Interviewer: The target is the SH2 domain of human tyrosine-protein kinase FRK: WFFGAIGRSDAEKQLLYSENKTGSFLIRESESQKGEFSLSVLDGAVVKHYRIKRLDEGGFFLTRRRIFSTLNEFVSHYTKTSDGLCVKLGKPC

The starting binder is a nanobody: QVQLQESGGGLVQAGGSLRLSCAASGSISGDNIGGWYRQAPGKQRELLASINTDGLTSYADSVKDRFTISRDNAKNTVYLQINSLKPEDTAVYYCNSVFFDEHYNPTQYWGQGTQVTVSS

Modelled complex:
Amino acid sequence: WFFGAIGRSDAEKQLLYSENKTGSFLIRESESQKGEFSLSVLDGAVVKHYRIKRLDEGGFFLTRRRIFSTLNEFVSHYTKTSDGLCVKLGKPC
Amino acid sequence: QVQLQESGGGLVQAGGSLRLSCAASGSISGDNIGGWYRQAPGKQRELLASINTDGLTSYADSVKDRFTISRDNAKNTVYLQINSLKPEDTAVYYCNSVFFDEHYNPTQYWGQGTQVTVSS
């Protein structure tokens, strides 16, 4: 699911490819916030983007409710529950 | 300003348990996320567990079955129960408190750390 330094527009093109379904997702490096990541999720015909913030010394978070130790743990959580996302994470792009 | 003080570390035999405490003092206001990290010599600091003001918890997979985070909001104290300790758990354990502004920008406060040493 990690696509590295691809931009928002490229992430949208990748997710809108016909093999992907609602919940298909990728994680990419943020274009605007060095050291941060973005989550891009297909929701029907629309790709939605979320900023994954990072704490100094470790920790990733989407909301102020939870902090995850790794991106793998972040993905595992949001695959099991939407917990504020538009949809649960499904099959990686 | 928030000040954090860890306690409860020490030397323990493998298979043993410790309860770490993180007492907060100073200007404590609003919602925060309490957390425990550790750092072994020559390694990067790693997040072990976190708990928000409502008691919602998250754990690193490596400690999920052995460590339990809890908090007492009346005492402004966050606890980490560390069970079934292994020599690999030897590290300095740091508590952390994260406060968010209205734009969700985090401000972190750290304790000085408490040494946990697990003998075989």

Numbering runs sequentially along each chain, with no antibody scheme. Where do they meet?

Designer: The target offers a strand surface around K53, L55 and F61, and a loop where R64, R65 and R66 precede I67. The binder's CDR3 covers the strands and reaches R64, while CDR1, CDR2 and framework residues line the loop. All structures and outcomes here are inferred from computation, not measured.

Interviewer: Each trial modifies the incumbent, the best design so far. Does L56P+H103Y+Q108E bind more tightly or more loosely than the start?

Designer: Far more loosely, by prediction. In CDR2, L56 rests on target R66; in CDR3, H103 grazes target K53 and Q108 lies against target L55. The variant has no reliable placement, so its contacts are unknown and no single substitution can be blamed.

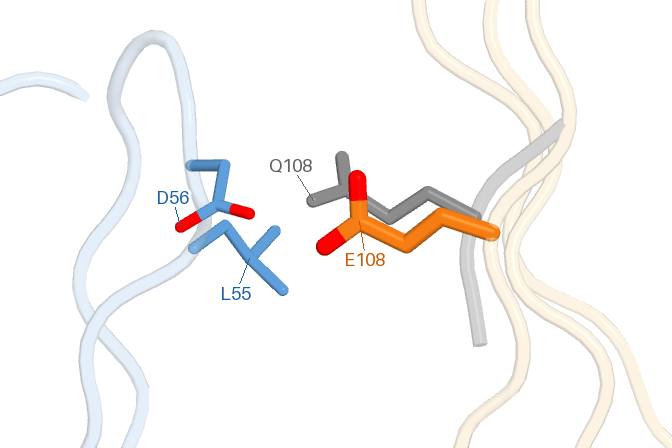
Q108E near target L55 and D56, laid onto the earlier pose, with the old side chain gray, the new one orange and target residues blue. Here and below, any dashes link polar atoms that lie close in one sampled model; the discussion ignores those that don't recur across predictions.

Interviewer: Does T57F leave binding unchanged?

Designer: Yes, predicted binding is about the same. This CDR2 residue hydrogen-bonds to target R66 through its backbone, which phenylalanine does equally. The starting design stays.

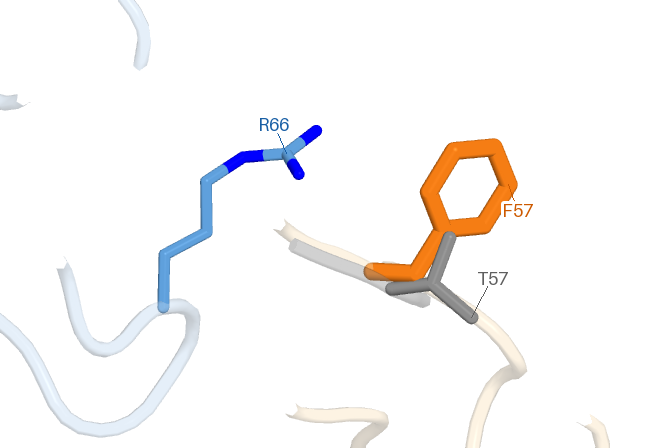
T57F beside target R66.

Interviewer: Describe the change in affinity from I33P+S58T+Y104V.

Designer: Predicted affinity falls sharply. I33 in CDR1 sits against target R64, R65 and I67, and S58 in CDR2 hydrogen-bonds to target R66. Y104 in CDR3 leans on target R64 and makes a backbone hydrogen bond to target K53. No dependable pose remains; proline may distort CDR1, but that is conjecture.

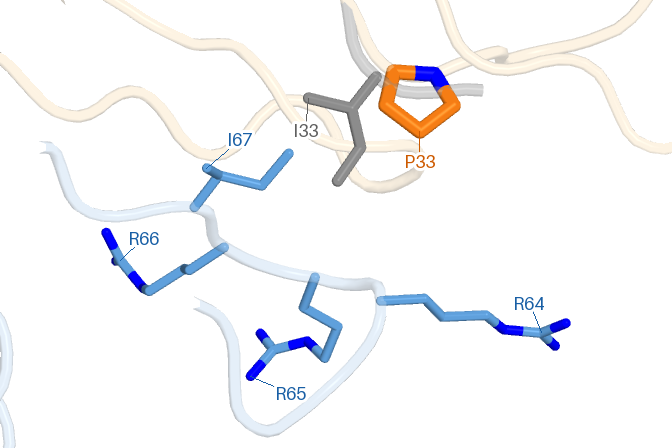
I33P laid onto the earlier pose, near target R64 to I67.

Interviewer: Would S50I+S58G+Y104Q make a stronger or weaker binder?

Designer: Much weaker, as modelled. S50 in CDR2 only brushes target I67, glycine removes the hydroxyl that bonds to target R66, and glutamine removes the ring lying on target R64. The pose is too uncertain to show which matters.

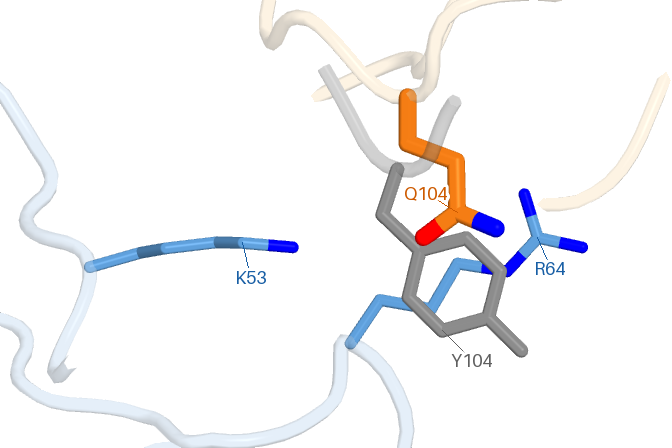
Y104Q with target K53 and R64.

Interviewer: Is binding worse or better with I33P+S50T+L56Q?

Designer: Far worse in the prediction, without a convincing pose. All three positions face the target's R64 to I67 stretch, and two lose hydrophobic side chains that rest on it. Proline at 33 is again a suspect, though never on its own.

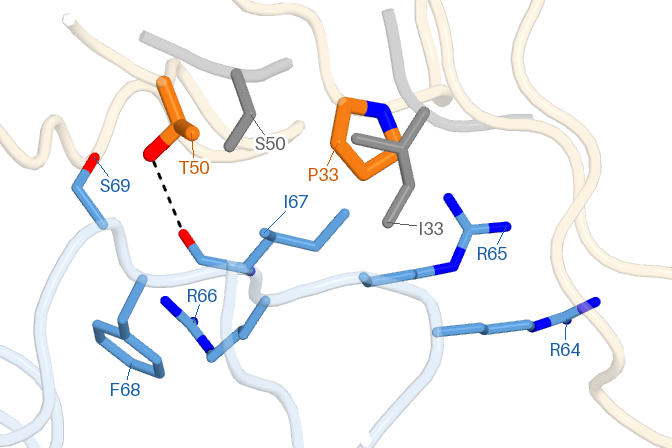
I33P and S50T along target R64 to S69.

Interviewer: Does Y59M+F100L+Y104H bind more tightly or more loosely?

Designer: Neither; it is expected to bind about as well. In CDR3, leucine keeps F100's contacts with target F61 and R64, so an aromatic ring seems dispensable. Histidine rests on target K53 but loses the tyrosine's backbone bond and R64 contact. In CDR2, methionine skims target E73 as tyrosine does. Elsewhere, binder S58 gains a bond to target I67's backbone, while binder Y37 and P106 lose some packing. The incumbent stands.

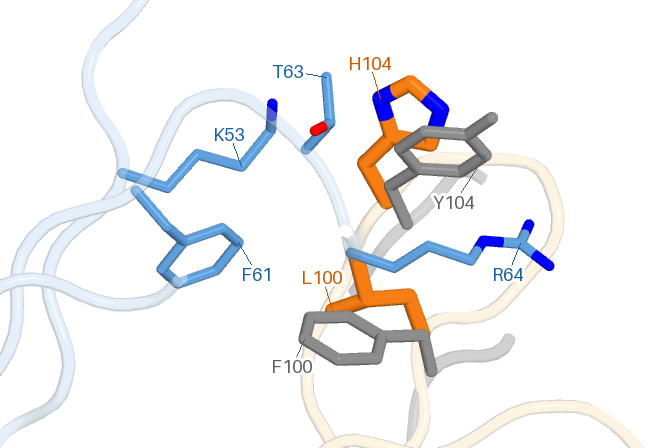
Y104H and F100L among target K53, F61, T63 and R64.

Interviewer: Does V98F+P106V+Q108Y leave binding unchanged?

Designer: No, predicted binding drops steeply. These CDR3 residues all touch target L55, with V98 also meeting target I67 and P106 target F61. Two large rings and the loss of a rigid proline may spoil a close fit, though no trustworthy pose shows how.

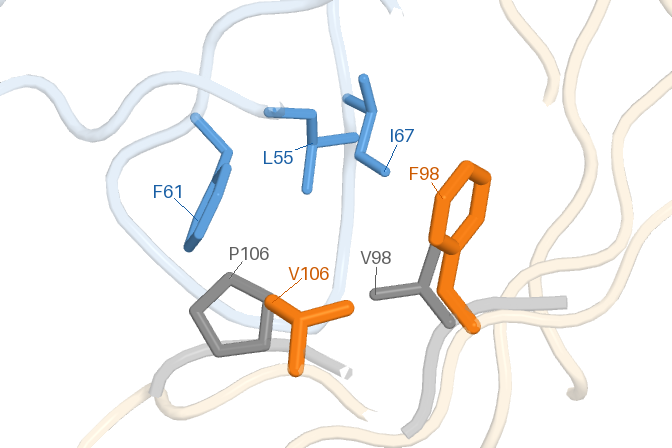
P106V and V98F near target L55, F61 and I67.

Interviewer: What happens to affinity with N52D+S58G+Y104W?

Designer: Computed affinity falls. N52 in CDR2 has only a glancing contact with target R65, glycine again removes the hydroxyl at 58, and tryptophan enlarges the ring beside target R64. The placement is uncertain, so the contacts cannot explain the drop.

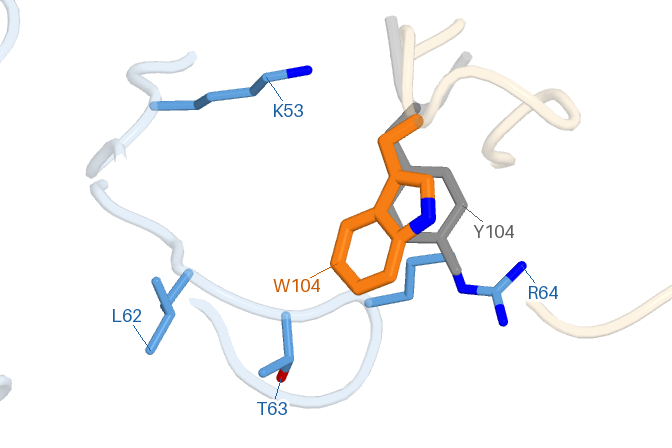
Y104W with target K53 and L62 to R64.

Interviewer: Is L56I+S58A+Y59F stronger or weaker?

Designer: Neither; the prediction is comparable, and the incumbent stays. Isoleucine still lies on target R66, and phenylalanine still grazes target E73. Alanine gives up the hydrogen bond to target R66 and merely brushes target I67, suggesting that bond is not essential.

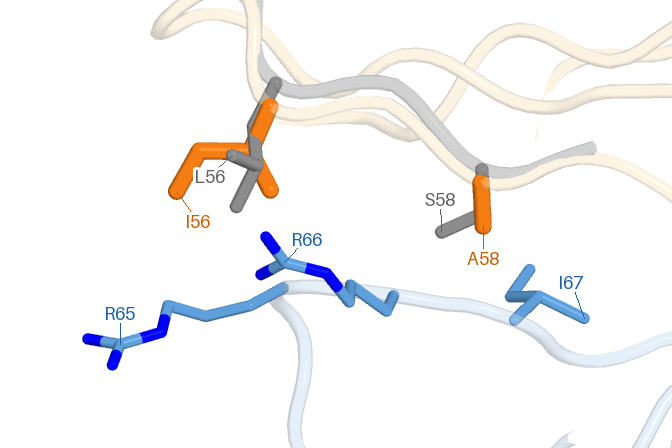
L56I and S58A beside target R65, R66 and I67.

Interviewer: Is binding worse or better with S58T alone?

Designer: Better, by prediction, and it becomes the incumbent. Threonine keeps the hydrogen bond to target R66 and adds packing against target F68. Its extra methyl group probably supplies contact without sacrificing the hydroxyl.

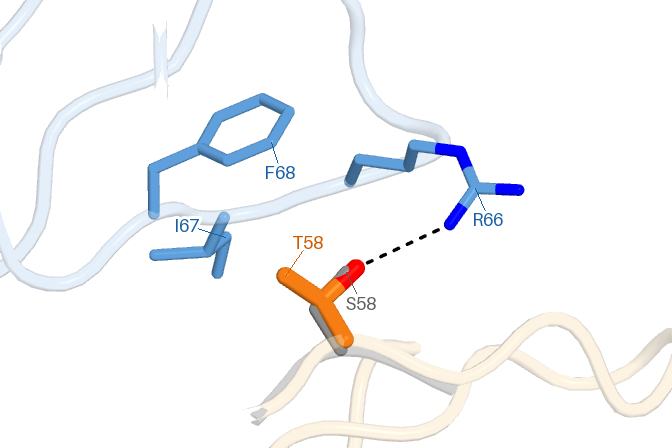
S58T against target R66, I67 and F68.

Interviewer: Does I33R+F100Y+D101E bind more tightly or more loosely?

Designer: Much more loosely in the model, with no settled pose. Arginine brings positive charge beside target R64 and R65, so repulsion is plausible. But tyrosine also adds a hydroxyl near target F61, and glutamate lengthens a CDR3 residue that skims target R64.

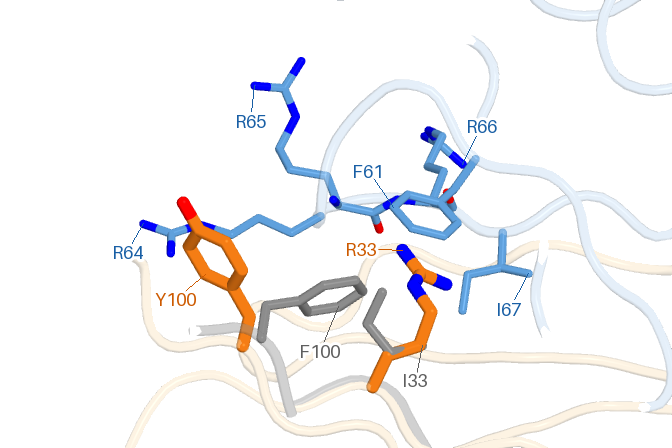
I33R and F100Y laid onto the earlier pose, near target F61 and R64 to I67.

Interviewer: Does Q108W leave binding unchanged?

Designer: No, expected binding goes down a long way. In the incumbent, Q108 lies on target L55 and hydrogen-bonds to target D56's backbone. This substitution alone leaves the pose unresolved, perhaps because tryptophan is too bulky here.

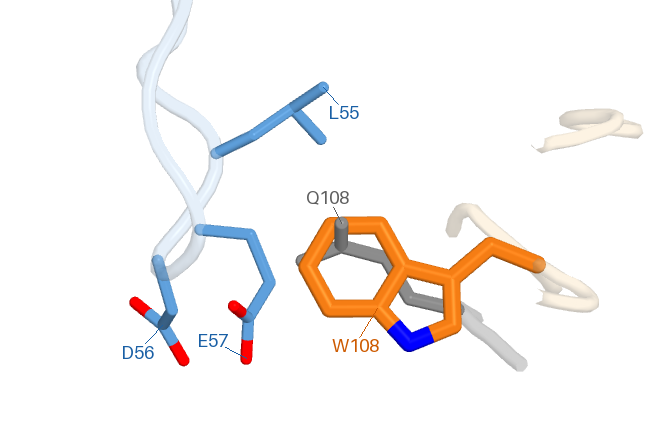
Q108W near target L55, D56 and E57.

Interviewer: How does affinity change with I33T+F99Q+Y104D?

Designer: Predicted affinity rises, and all three carry forward. Aspartate at 104 forms a salt bridge with target R64, giving up the backbone bond to target K53. Threonine at 33 retains only the contact with target I67, and CDR3 position 99 has no lasting contact either way. Binder D31 in CDR1 also gains a salt bridge to target R64, D101 a backbone bond to it, and framework Y37 contact with target E57. Surrounding that arginine with acids is a likely benefit, but the substitutions share the credit.

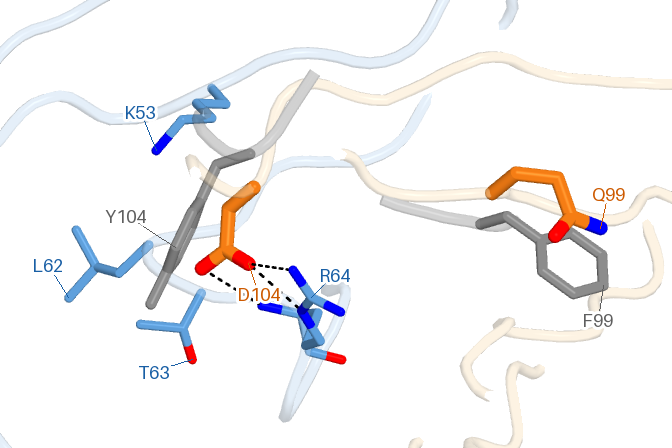
Y104D and F99Q, with target K53 and L62 to R64.

Interviewer: Would E102R be stronger or weaker?

Designer: Neither, as computed, so it is not kept. Both side chains at this CDR3 position hardly reach target R64, which may be why reversing the charge matters so little.

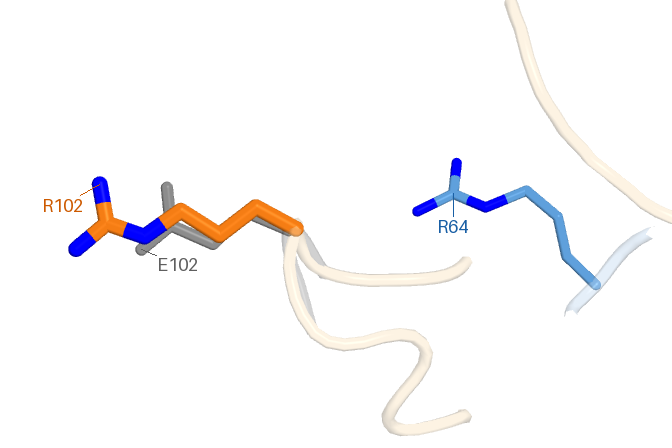
E102R near target R64.

Interviewer: Is binding worse or better with D31I+S50G+D104Y?

Designer: Far worse, the prediction says, with no credible pose. Both aspartates that bridge to target R64 disappear, as does the serine that by now hydrogen-bonds to target I67's backbone. That fits a role for the acids without separating it from the serine's.

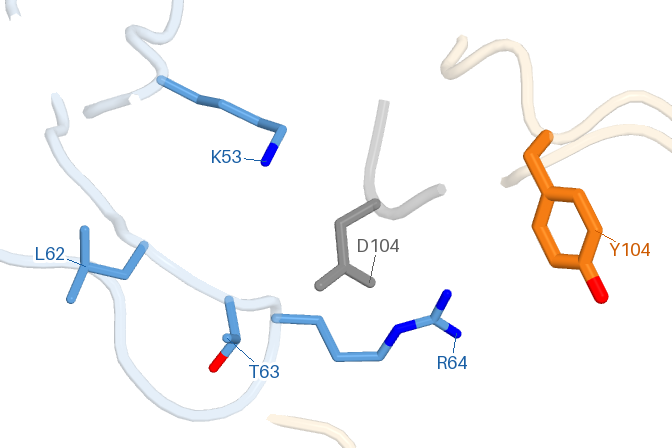
D104Y laid onto the earlier pose, near target K53 and L62 to R64.

Interviewer: Does D101Y bind more tightly or more loosely?

Designer: It is predicted to bind far more loosely. D101 bonds to target R64 through its backbone, which tyrosine could in principle do too, yet no firm pose emerges. The contacts don't explain this; aspartate may support CDR3's shape or the local negative charge.

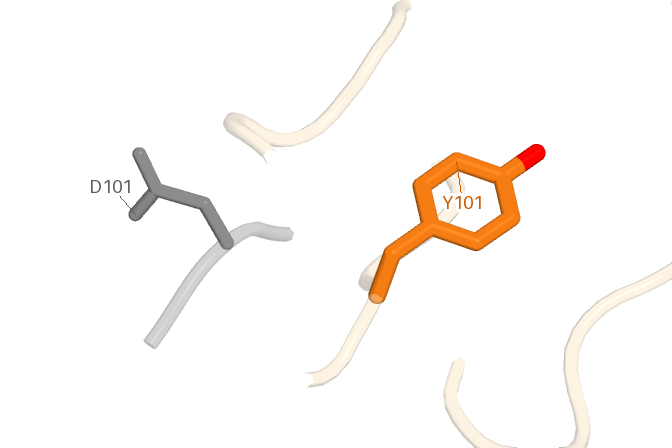
D101Y laid onto the earlier pose, with no target residue close enough to draw.

Interviewer: Does Q108A leave binding unchanged?

Designer: Yes, essentially unchanged in the model, and the incumbent holds. Alanine loses the contacts with target L55 and D56, and binder Y37 comes off target E57. Those contacts look expendable, which suggests tryptophan's problem here is bulk.

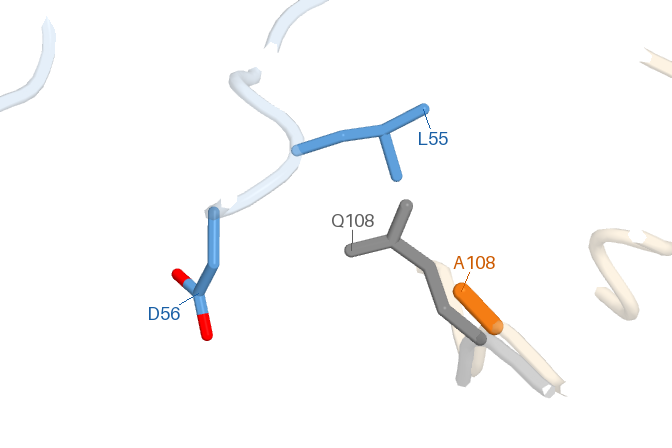
Q108A near target L55 and D56.

Interviewer: Describe the change in affinity from D104R.

Designer: Predicted affinity falls. The salt bridge to target R64 goes, and the new arginine finds no stable partner. Binder D101 loses its bond to that residue and P106 leaves target F61, though D31 gains packing on target R64. A positive charge between target K53 and R64 is probably unwelcome.

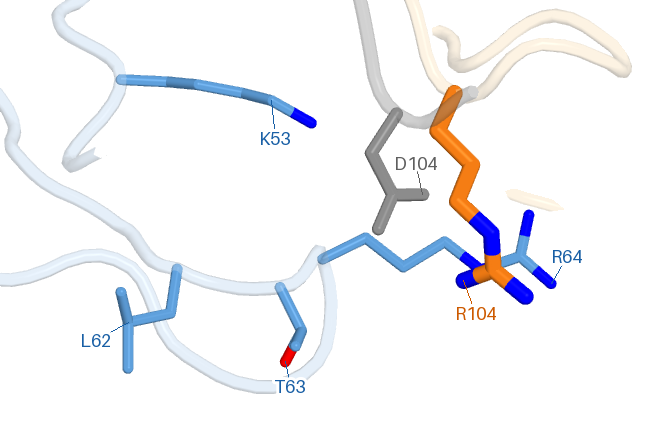
D104R with target K53 and L62 to R64.

Interviewer: Would L56P+E102R+Q108A be stronger or weaker?

Designer: Stronger, by prediction, and it becomes the incumbent. Proline rests on target R65 and R66, as leucine does by this stage. R102 still skims target R64, and A108 lets go of target L55 and D56. In CDR2, D54 gains a salt bridge to target R65, while N52 packs on that arginine and moves its hydrogen bond from R65's backbone to R64's. Framework Y37 and R45 lose contact with target E57.

Since E102R and Q108A are each neutral alone, proline may be shaping CDR2 favorably, but it is never tested singly. Its presence in the first trial's loss shows how little a combination says about one member.

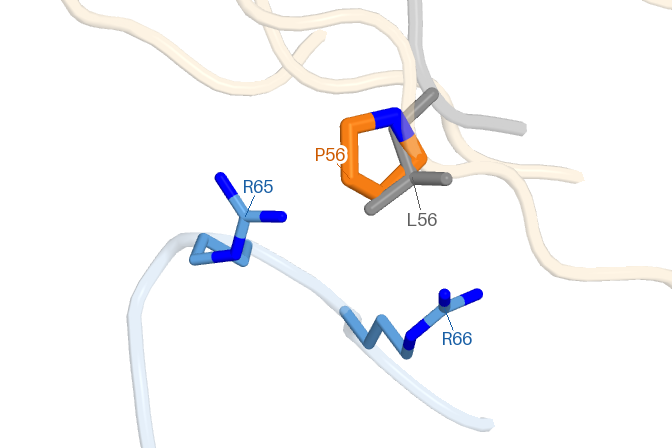
L56P against target R65 and R66.

Interviewer: Which design is best overall?

Designer: That one, with a confident modelled interface and far better predicted binding than the start. It carries I33T+L56P+S58T+F99Q+E102R+Y104D+Q108A: QVQLQESGGGLVQAGGSLRLSCAASGSISGDNTGGWYRQAPGKQRELLASINTDGPTTYADSVKDRFTISRDNAKNTVYLQINSLKPEDTAVYYCNSVQFDRHDNPTAYWGQGTQVTVSS

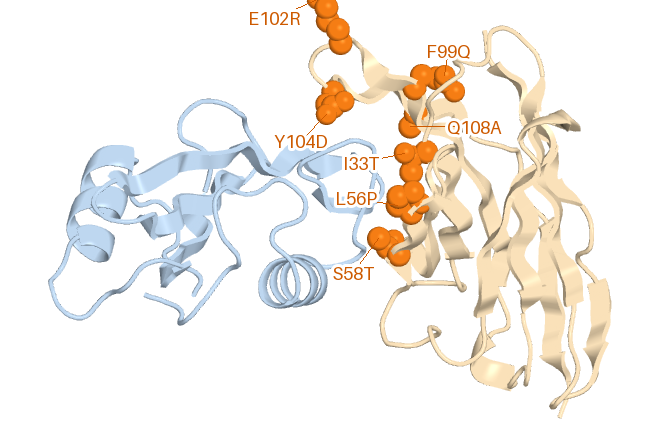
The final complex, target pale blue and binder pale orange, with side chains that differ from the start as orange spheres.

Interviewer: What does this target want from a binder?

Designer: The predictions favor acids facing its arginine loop: binder D31 and D104 at target R64, and D54 at R65, with D101 preserved. They favor small polar residues at binder 33, 50, 52 and 58, hydrogen-bonding to that loop's backbone. Threonine at 58, which also reaches target F68, is the one gain traced to a single substitution.

They also favor keeping hydrophobic cover: binder V98, F100 and P106 over target L55 and F61, framework L47 on target I67, and proline at 56 along target R65 and R66. Binder 57 and 102 appear tolerant, and 108 can be small. They disfavor arginine at 104, tyrosine at 101 and tryptophan at 108, and, less certainly because other substitutions accompany them, proline or arginine at 33 and glycine at 58.